Researcher: The target is bacterial 2-iminobutanoate/2-iminopropanoate deaminase, with this sequence: MELKELVSEEASPALGPYCHGRKYGNMIITSGQIPLTKDGEYVYEVKAATTLVLNNLLSIVKAGGGCKESVARVDVFINSLDDFAAINEAYAEFFGGHKPARVCVQVEALPSDVPLEASMIAFADD

The starting minibinder is: GAALIFFGPNDELVVVLADEDGDDGEPYKLRSSAVITDEEFDDAYRSAAAESDGDAVEFMRLFSERVAEIAERKS

Predicted starting complex, target first:
């Protein structure tokens, strides 16, 4: 099994694995990302949090040689159904015409009570 | 049901199993989760790659199915 670590320059190494992913062949699997800025601050406004998570994920995908259009799957964890519509709005704005497969799951709690966590599976052009 | 896949903060592969909630499907309700080993990941990957014959959509379907089966046994 050949797993290669992916590091995003937008994530601090001191903040640990939350910004990392792995590459196996041309398949990129990210770690779960929460709405945590490079400076270590949490974002709680739902649309901004969603956009931040998706941008953090895309930076990891790009580090692996992928792009927004090569994202094949997005897995999303949310803590409140009240947030679902706002998350979907920001999500649709982020991807535009691209429509990766998605699964969204409601959970009881997320770290620091953030509104969402998500991960991506994408493919590099090699 | 559905399976969600990501690397956790300690580099473990986490599979989350979830079930439909009502007629809409999403958001799914969490049922359980499991950490799968590197060996289990590799077995799922290799079997899906062999059966998909270069078709990425079919690969993702098979790979997701295989990791869900492993997680079901562990949960």
């Amino acid at each position: 099994m050949e797993l290669k670590e992916l590091v995003s320059e937008e994530a601090s190494p001191a903040l640990g694995p939350y910004c990392h992913g792995r590459k196996y062949g041309n398949m990129i699997i990210t770690s779960g990302q929460i709405p945590l800025t490079k400076d270590g601050e949490y974002v709680y406004e739902v649309k901004a949090a969603t956009t931040l998570v998706l941008n953090n994920l895309l930076s990891i995908v790009k580090a692996g040689g992928g792009c927004k259009e090569s994202v094949a799957r997005v897995d999303v964890f949310i803590n409140s159904l009240d947030d679902f519509a706002a998350i979907n709005e920001a999500y649709a704005e982020f991807f535009g015409g691209h429509k990766p497969a998605r699964v969204c799951v409601q959970v009881e709690a997320l770290p620091s009570d953030v509104p969402l966590e998500a991960s991506m599976i994408a493919f590099a052009d090699d | 049901g559905a399976a969600l896949i990501f690397f956790g903060p300690n580099d473990e592969l986490v599979v989350v199993l979830a079930d439909e909630d009502g007629d809409d499907g999403e958001p799914y309700k969490l049922r359980s989760s499991a950490v799968i080993t590197d060996e289990e990941f590799d077995d799922a990957y290799r079997s899906a790659a062999a059966e998909s014959d270069g078709d990425a959509v079919e690969f993702m379907r098979l790979f997701s199915e295989r990791v869900a089966e492993i997680a079901e046994r562990k949960s």

Modeller: All structures and binding effects here are computed predictions, not laboratory measurements.

Researcher: What happens with K29R and L30Y, in the binder's third strand?

Modeller: This mutant is a better predicted binder, and both replacements are kept. Before and after, position 29 only grazes target V105, and position 30 only grazes target V105, Q106 and V107. The contacts don't explain the gain or show which replacement matters.

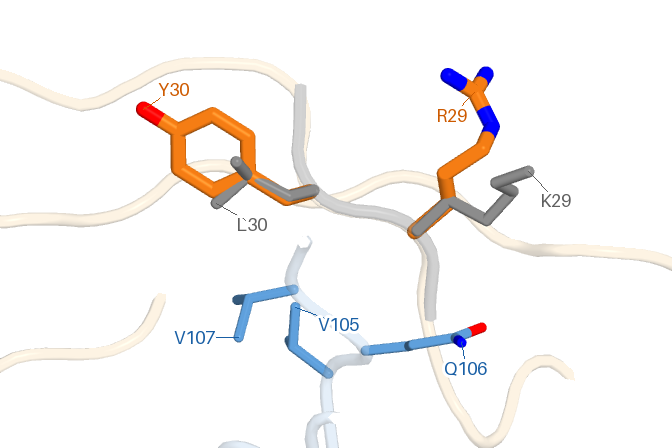
K29R and L30Y near target V105, Q106 and V107, with old side chains gray, new ones orange and target residues blue. Dashes in these pictures mark polar contacts in a single prediction; the text goes by what most predictions agree on, which may be fewer bonds.

Researcher: What about adding Y30I, with D38L in the first helix?

Modeller: The pair is predicted to be tolerated, with no real change, and is not adopted. I30 rests against target V105, and L38 makes a hydrophobic contact with target L3, which the aspartate hardly reached. However, binder I5 loses its backbone hydrogen bonds to target D75 and S119 and its contact with I121, so gains and losses may cancel.

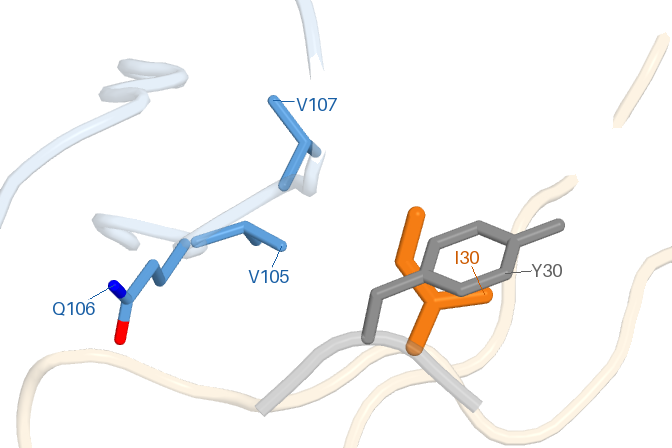
Y30I beside target V105, Q106 and V107.

Researcher: And A2D in the first strand, with V57A in the second helix?

Modeller: Predicted binding is essentially unchanged, so neither is kept. Position 2 touches target V103 either way, and position 57 has no lasting target contact. Binder F7 and E26 lose hydrogen bonds to the backbone of target T30 and C104, respectively, at no evident net cost.

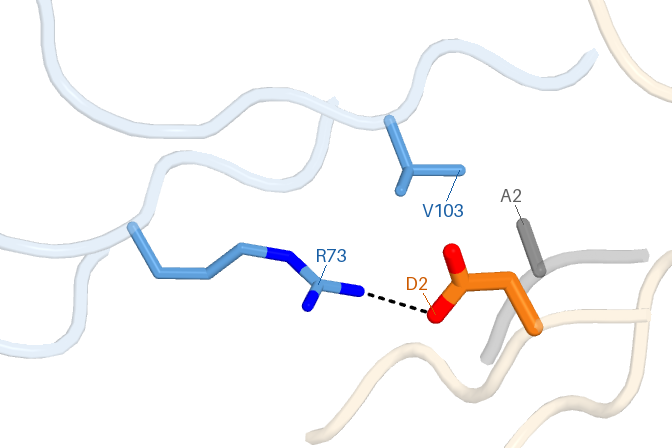
A2D with target R73 and V103.

Researcher: How do F6R in the first strand and F63W in the second helix fare?

Modeller: Together they are predicted to be advantageous, and both carry forward. Like the phenylalanine, R6 lies against target F77, but its charged tip adds a salt bridge to E117. The larger W63 keeps the contact with target M27 and also reaches the hydrophobic I29 and I121. Either or both could account for the gain.

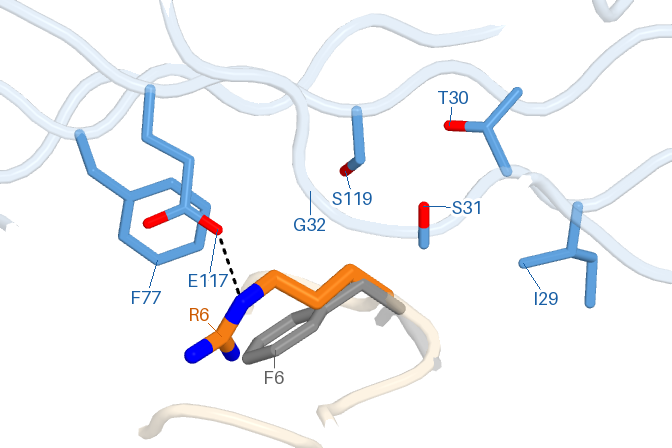
F6R among target residues including F77, E117 and S119.

Researcher: On that background, what do Y30I and D38L do alongside A49T in the first helix?

Modeller: They give a better predicted binder, which becomes the best design so far. Here Y30 touches target V107 and pairs its backbone with Q106, whereas I30 sits against V105. L38 again meets target L3, as does binder L13, while binder I5 again loses its backbone hydrogen bonds. Position 49 makes no consistent target contact. Since both A49T and the background distinguish this mutant from the earlier neutral pair, no single replacement earns the credit.

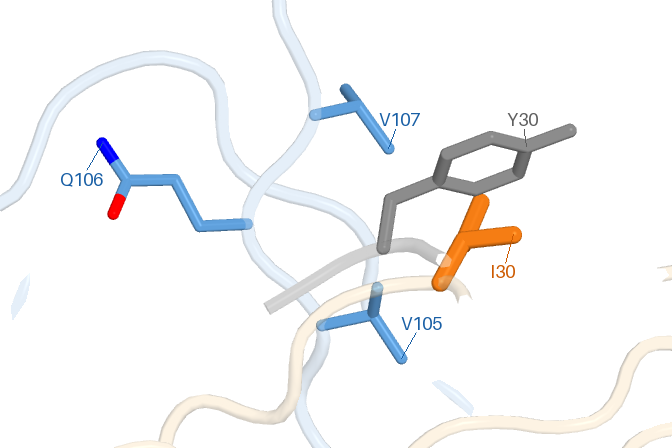
Y30I next to target V105, Q106 and V107.

Researcher: What does I5L do in the first strand?

Modeller: It is predicted to be advantageous and is retained. Both side chains lean on target I29, so the contacts offer no explanation. Leucine branches farther from the backbone and may simply fit more comfortably.

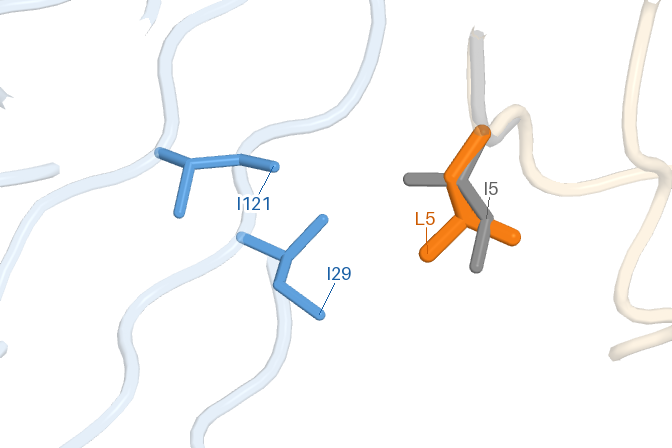
I5L with target I29 and I121.

Researcher: What about A2D by itself?

Modeller: That mutant is a poorer predicted binder than the best design so far, so alanine stays. The aspartate keeps the contact with target V103 and even adds a salt bridge to R73. Stripping water from its charge might offset that gain, but the contacts don't explain why it hurts here when it was tolerated earlier with V57A.

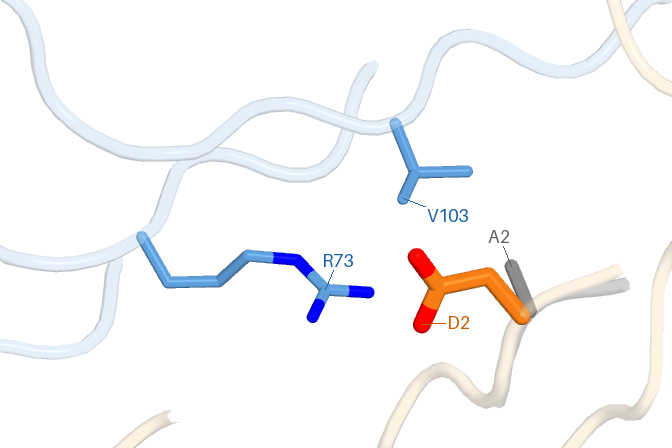
A2D beside target R73 and V103.

Researcher: And N10D, in the loop after the first strand?

Modeller: It is predicted to be tolerated, without benefit, and is left out. Neither side chain engages the target persistently, which probably makes the added charge unimportant.

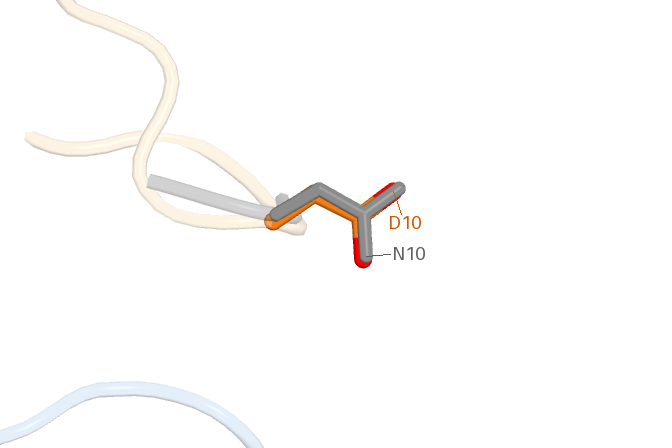
N10D, with no target residue near enough to draw.

Researcher: What if A2D is paired with A18L in the second strand?

Modeller: The combination is predicted to be damaging and is dropped. L18 settles against target V105, which alanine only brushed, but position 2 loses its hold on V103. Binder L4 also loses target V103 and V105, and binder P27 loses F84. The new leucine may crowd L4, although A2D is already unfavorable alone.

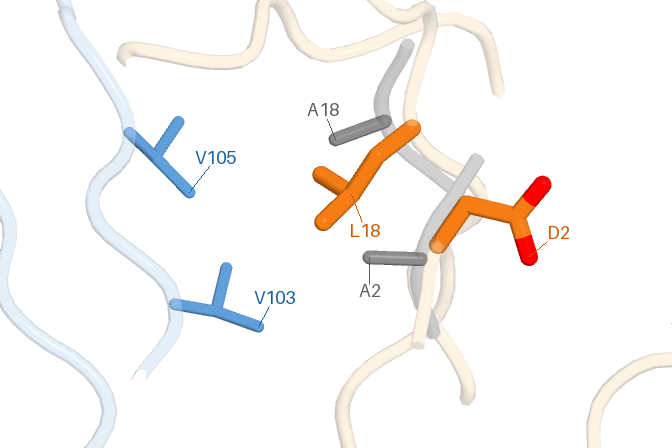
A18L and A2D with target V103 and V105.

Researcher: How about F7D and L13Y, in the first and second strands?

Modeller: The result is a poorer predicted binder, so neither stays. The F7 ring lies against target R22, I29 and T30, whereas D7 touches S31 and hydrogen-bonds to the G32 backbone. Y13 gives up leucine's contact with target L3 for a hydrogen bond to R22, and binder L5 loses I29. The new polar contacts probably fail to repay the lost hydrophobic packing.

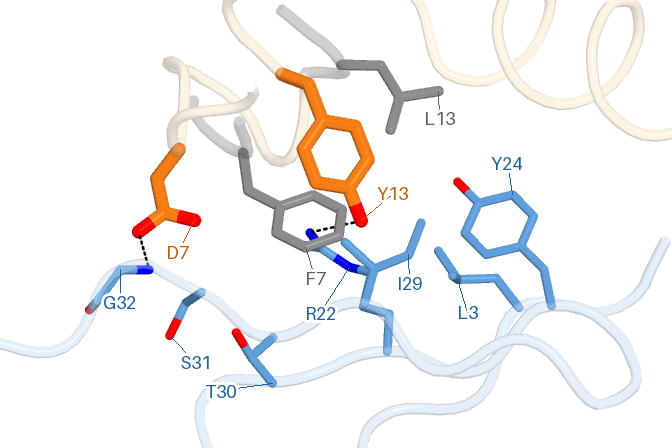
F7D and L13Y among target L3, R22, I29, T30, S31 and G32.

Researcher: What comes of S47Y in the first helix?

Modeller: Predicted binding stays about level, and serine remains. Neither residue holds a contact with the target, so the ring apparently adds nothing to the interface.

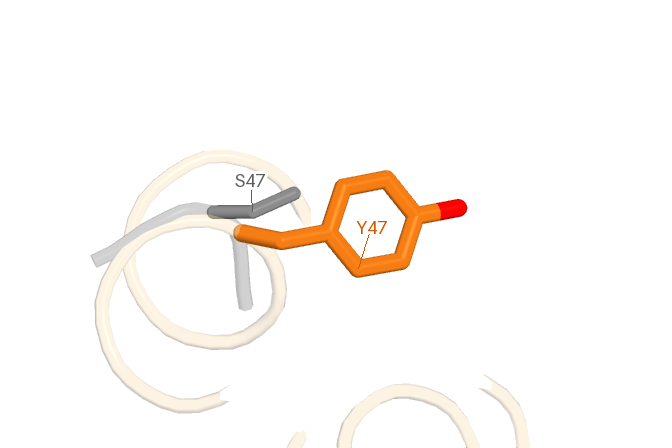
S47Y, with no target residue close enough to show.

Researcher: And L4P in the first strand?

Modeller: It is predicted to be severely damaging and is discarded. L4 nestles among target D75, F77, V103 and V105. The mutant cannot be placed reliably on the target, so its contacts are unknown. Proline lacks both leucine's reach and a backbone amide hydrogen, and plausibly disrupts the strand along with its packing.

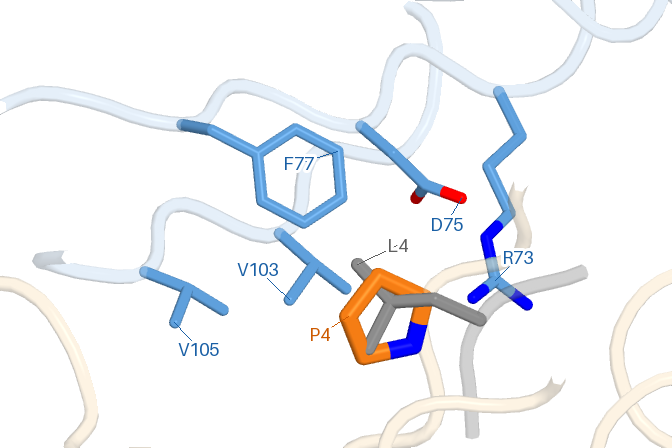
L4P with target R73, D75, F77, V103 and V105.

Researcher: What does I30F do in the third strand?

Modeller: It makes a far poorer predicted binder, so isoleucine stays. I30 sits against target V105, while phenylalanine only skims V105 and Q106, though binder A18 and P27 gain contacts. Isoleucine may fit this background better. Still, tyrosine served here in earlier designs, so ring size alone cannot explain so large a drop.

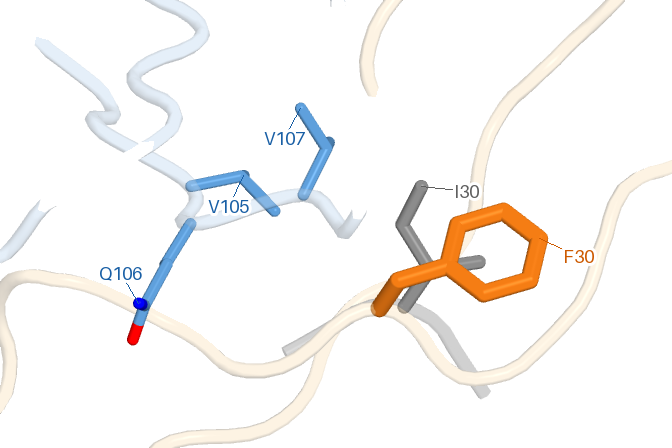
I30F near target V105, Q106 and V107.

Researcher: How does D42I in the first helix turn out?

Modeller: This replacement is predicted to be highly damaging and is not kept. D42 both touches and hydrogen-bonds to target Y24, while isoleucine can only touch it. The binder shifts, and despite new contacts, including a hydrogen bond from its R46 to target Y24, its L5 and L13 lose their packing and its E26 loses a salt bridge to target R102. The aspartate's hydrogen bond may help set the binder's orientation.

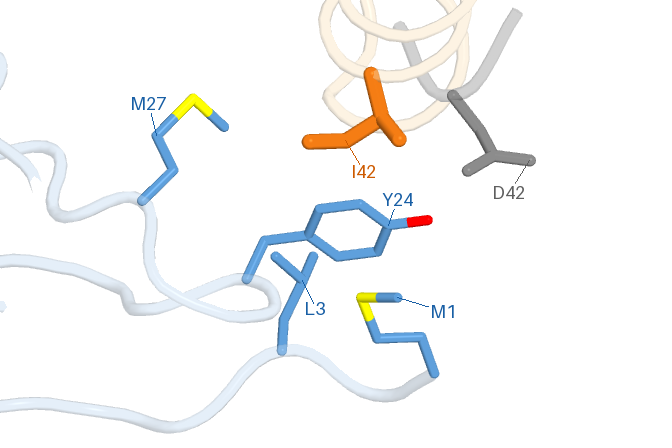
D42I with target M1, L3, Y24 and M27.

Researcher: What about D11E in the second strand, with Y45H in the first helix?

Modeller: They are predicted to be tolerated, leaving the best design so far unchanged. Glutamate preserves aspartate's salt bridge to target R22. Histidine keeps tyrosine's contact with target Y24 but loses M1 and M27, suggesting some latitude there.

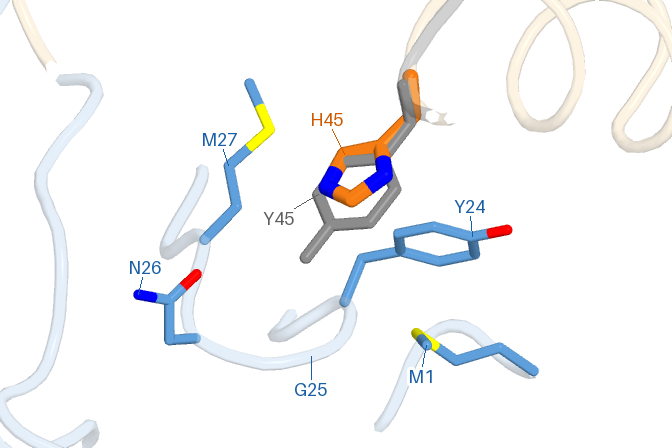
Y45H near target M1, Y24 and M27.

Researcher: And L4I, with E26P in the loop before the third strand and F41I in the first helix?

Modeller: This is a much poorer predicted binder, and none of them is adopted. I4 keeps target D75, F77 and V103 but loses V105. P26 merely brushes target F84, giving up glutamate's salt bridge to R102 and its packing and hydrogen bond with C104. I41 scarcely reaches target Y24, where phenylalanine covered Y24 and I29. Any of these losses could contribute.

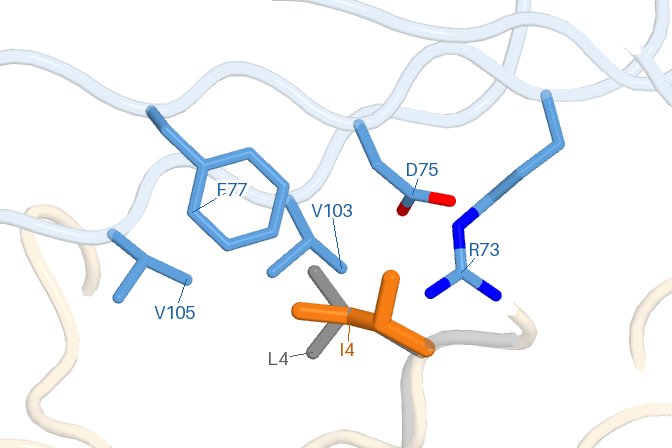
L4I with target R73, D75, F77, V103 and V105.

Researcher: Which design is best overall?

Modeller: The one carrying I5L, F6R, K29R, L30I, D38L, A49T and F63W relative to the start. It is a far better predicted binder than the starting design, with a confidently modelled interface: GAALLRFGPNDELVVVLADEDGDDGEPYRIRSSAVITLEEFDDAYRSATAESDGDAVEFMRLWSERVAEIAERKS

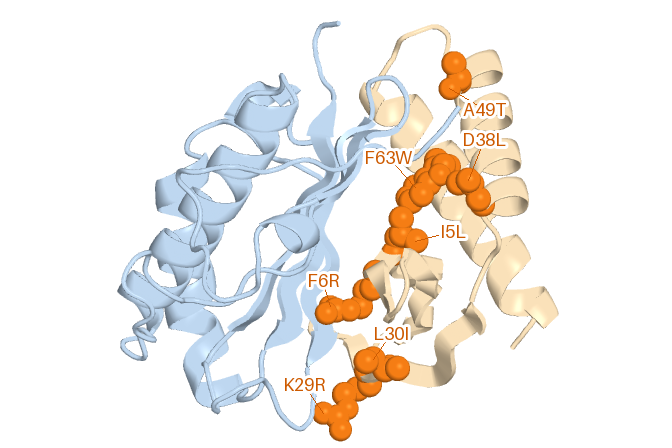
The final complex, with the target pale blue, the binder pale orange and side chains that differ from the start as orange spheres.

Researcher: What does this target want from a binder?

Modeller: The predictions favor broad hydrophobic coverage of its strands. On the binder's strands, that means leucine at 4 against target F77, V103 and V105, leucine at 5 and phenylalanine at 7 against I29, and isoleucine at 30 against V105. From the helices, binder F41, F59, M60 and W63 cover target Y24, M27, I29, I121 and F123, though their separate contributions are untested.

Polar partners accompany that packing. Binder R6 pairs with target E117, acidic residues at 11 and 26 pair with target R22 and R102, and binder D42 hydrogen-bonds to target Y24. The backbone of binder Y28 pairs with target C104 and Q106.

The predictions strongly disfavor proline at 4, phenylalanine at 30 and isoleucine at 42. They also argue against aspartate at 2 in the final design, and against combinations that sacrifice the contacts of binder F7 and L13, or of L4, E26 and F41. An added salt bridge or hydrogen bond does not guarantee better predicted binding.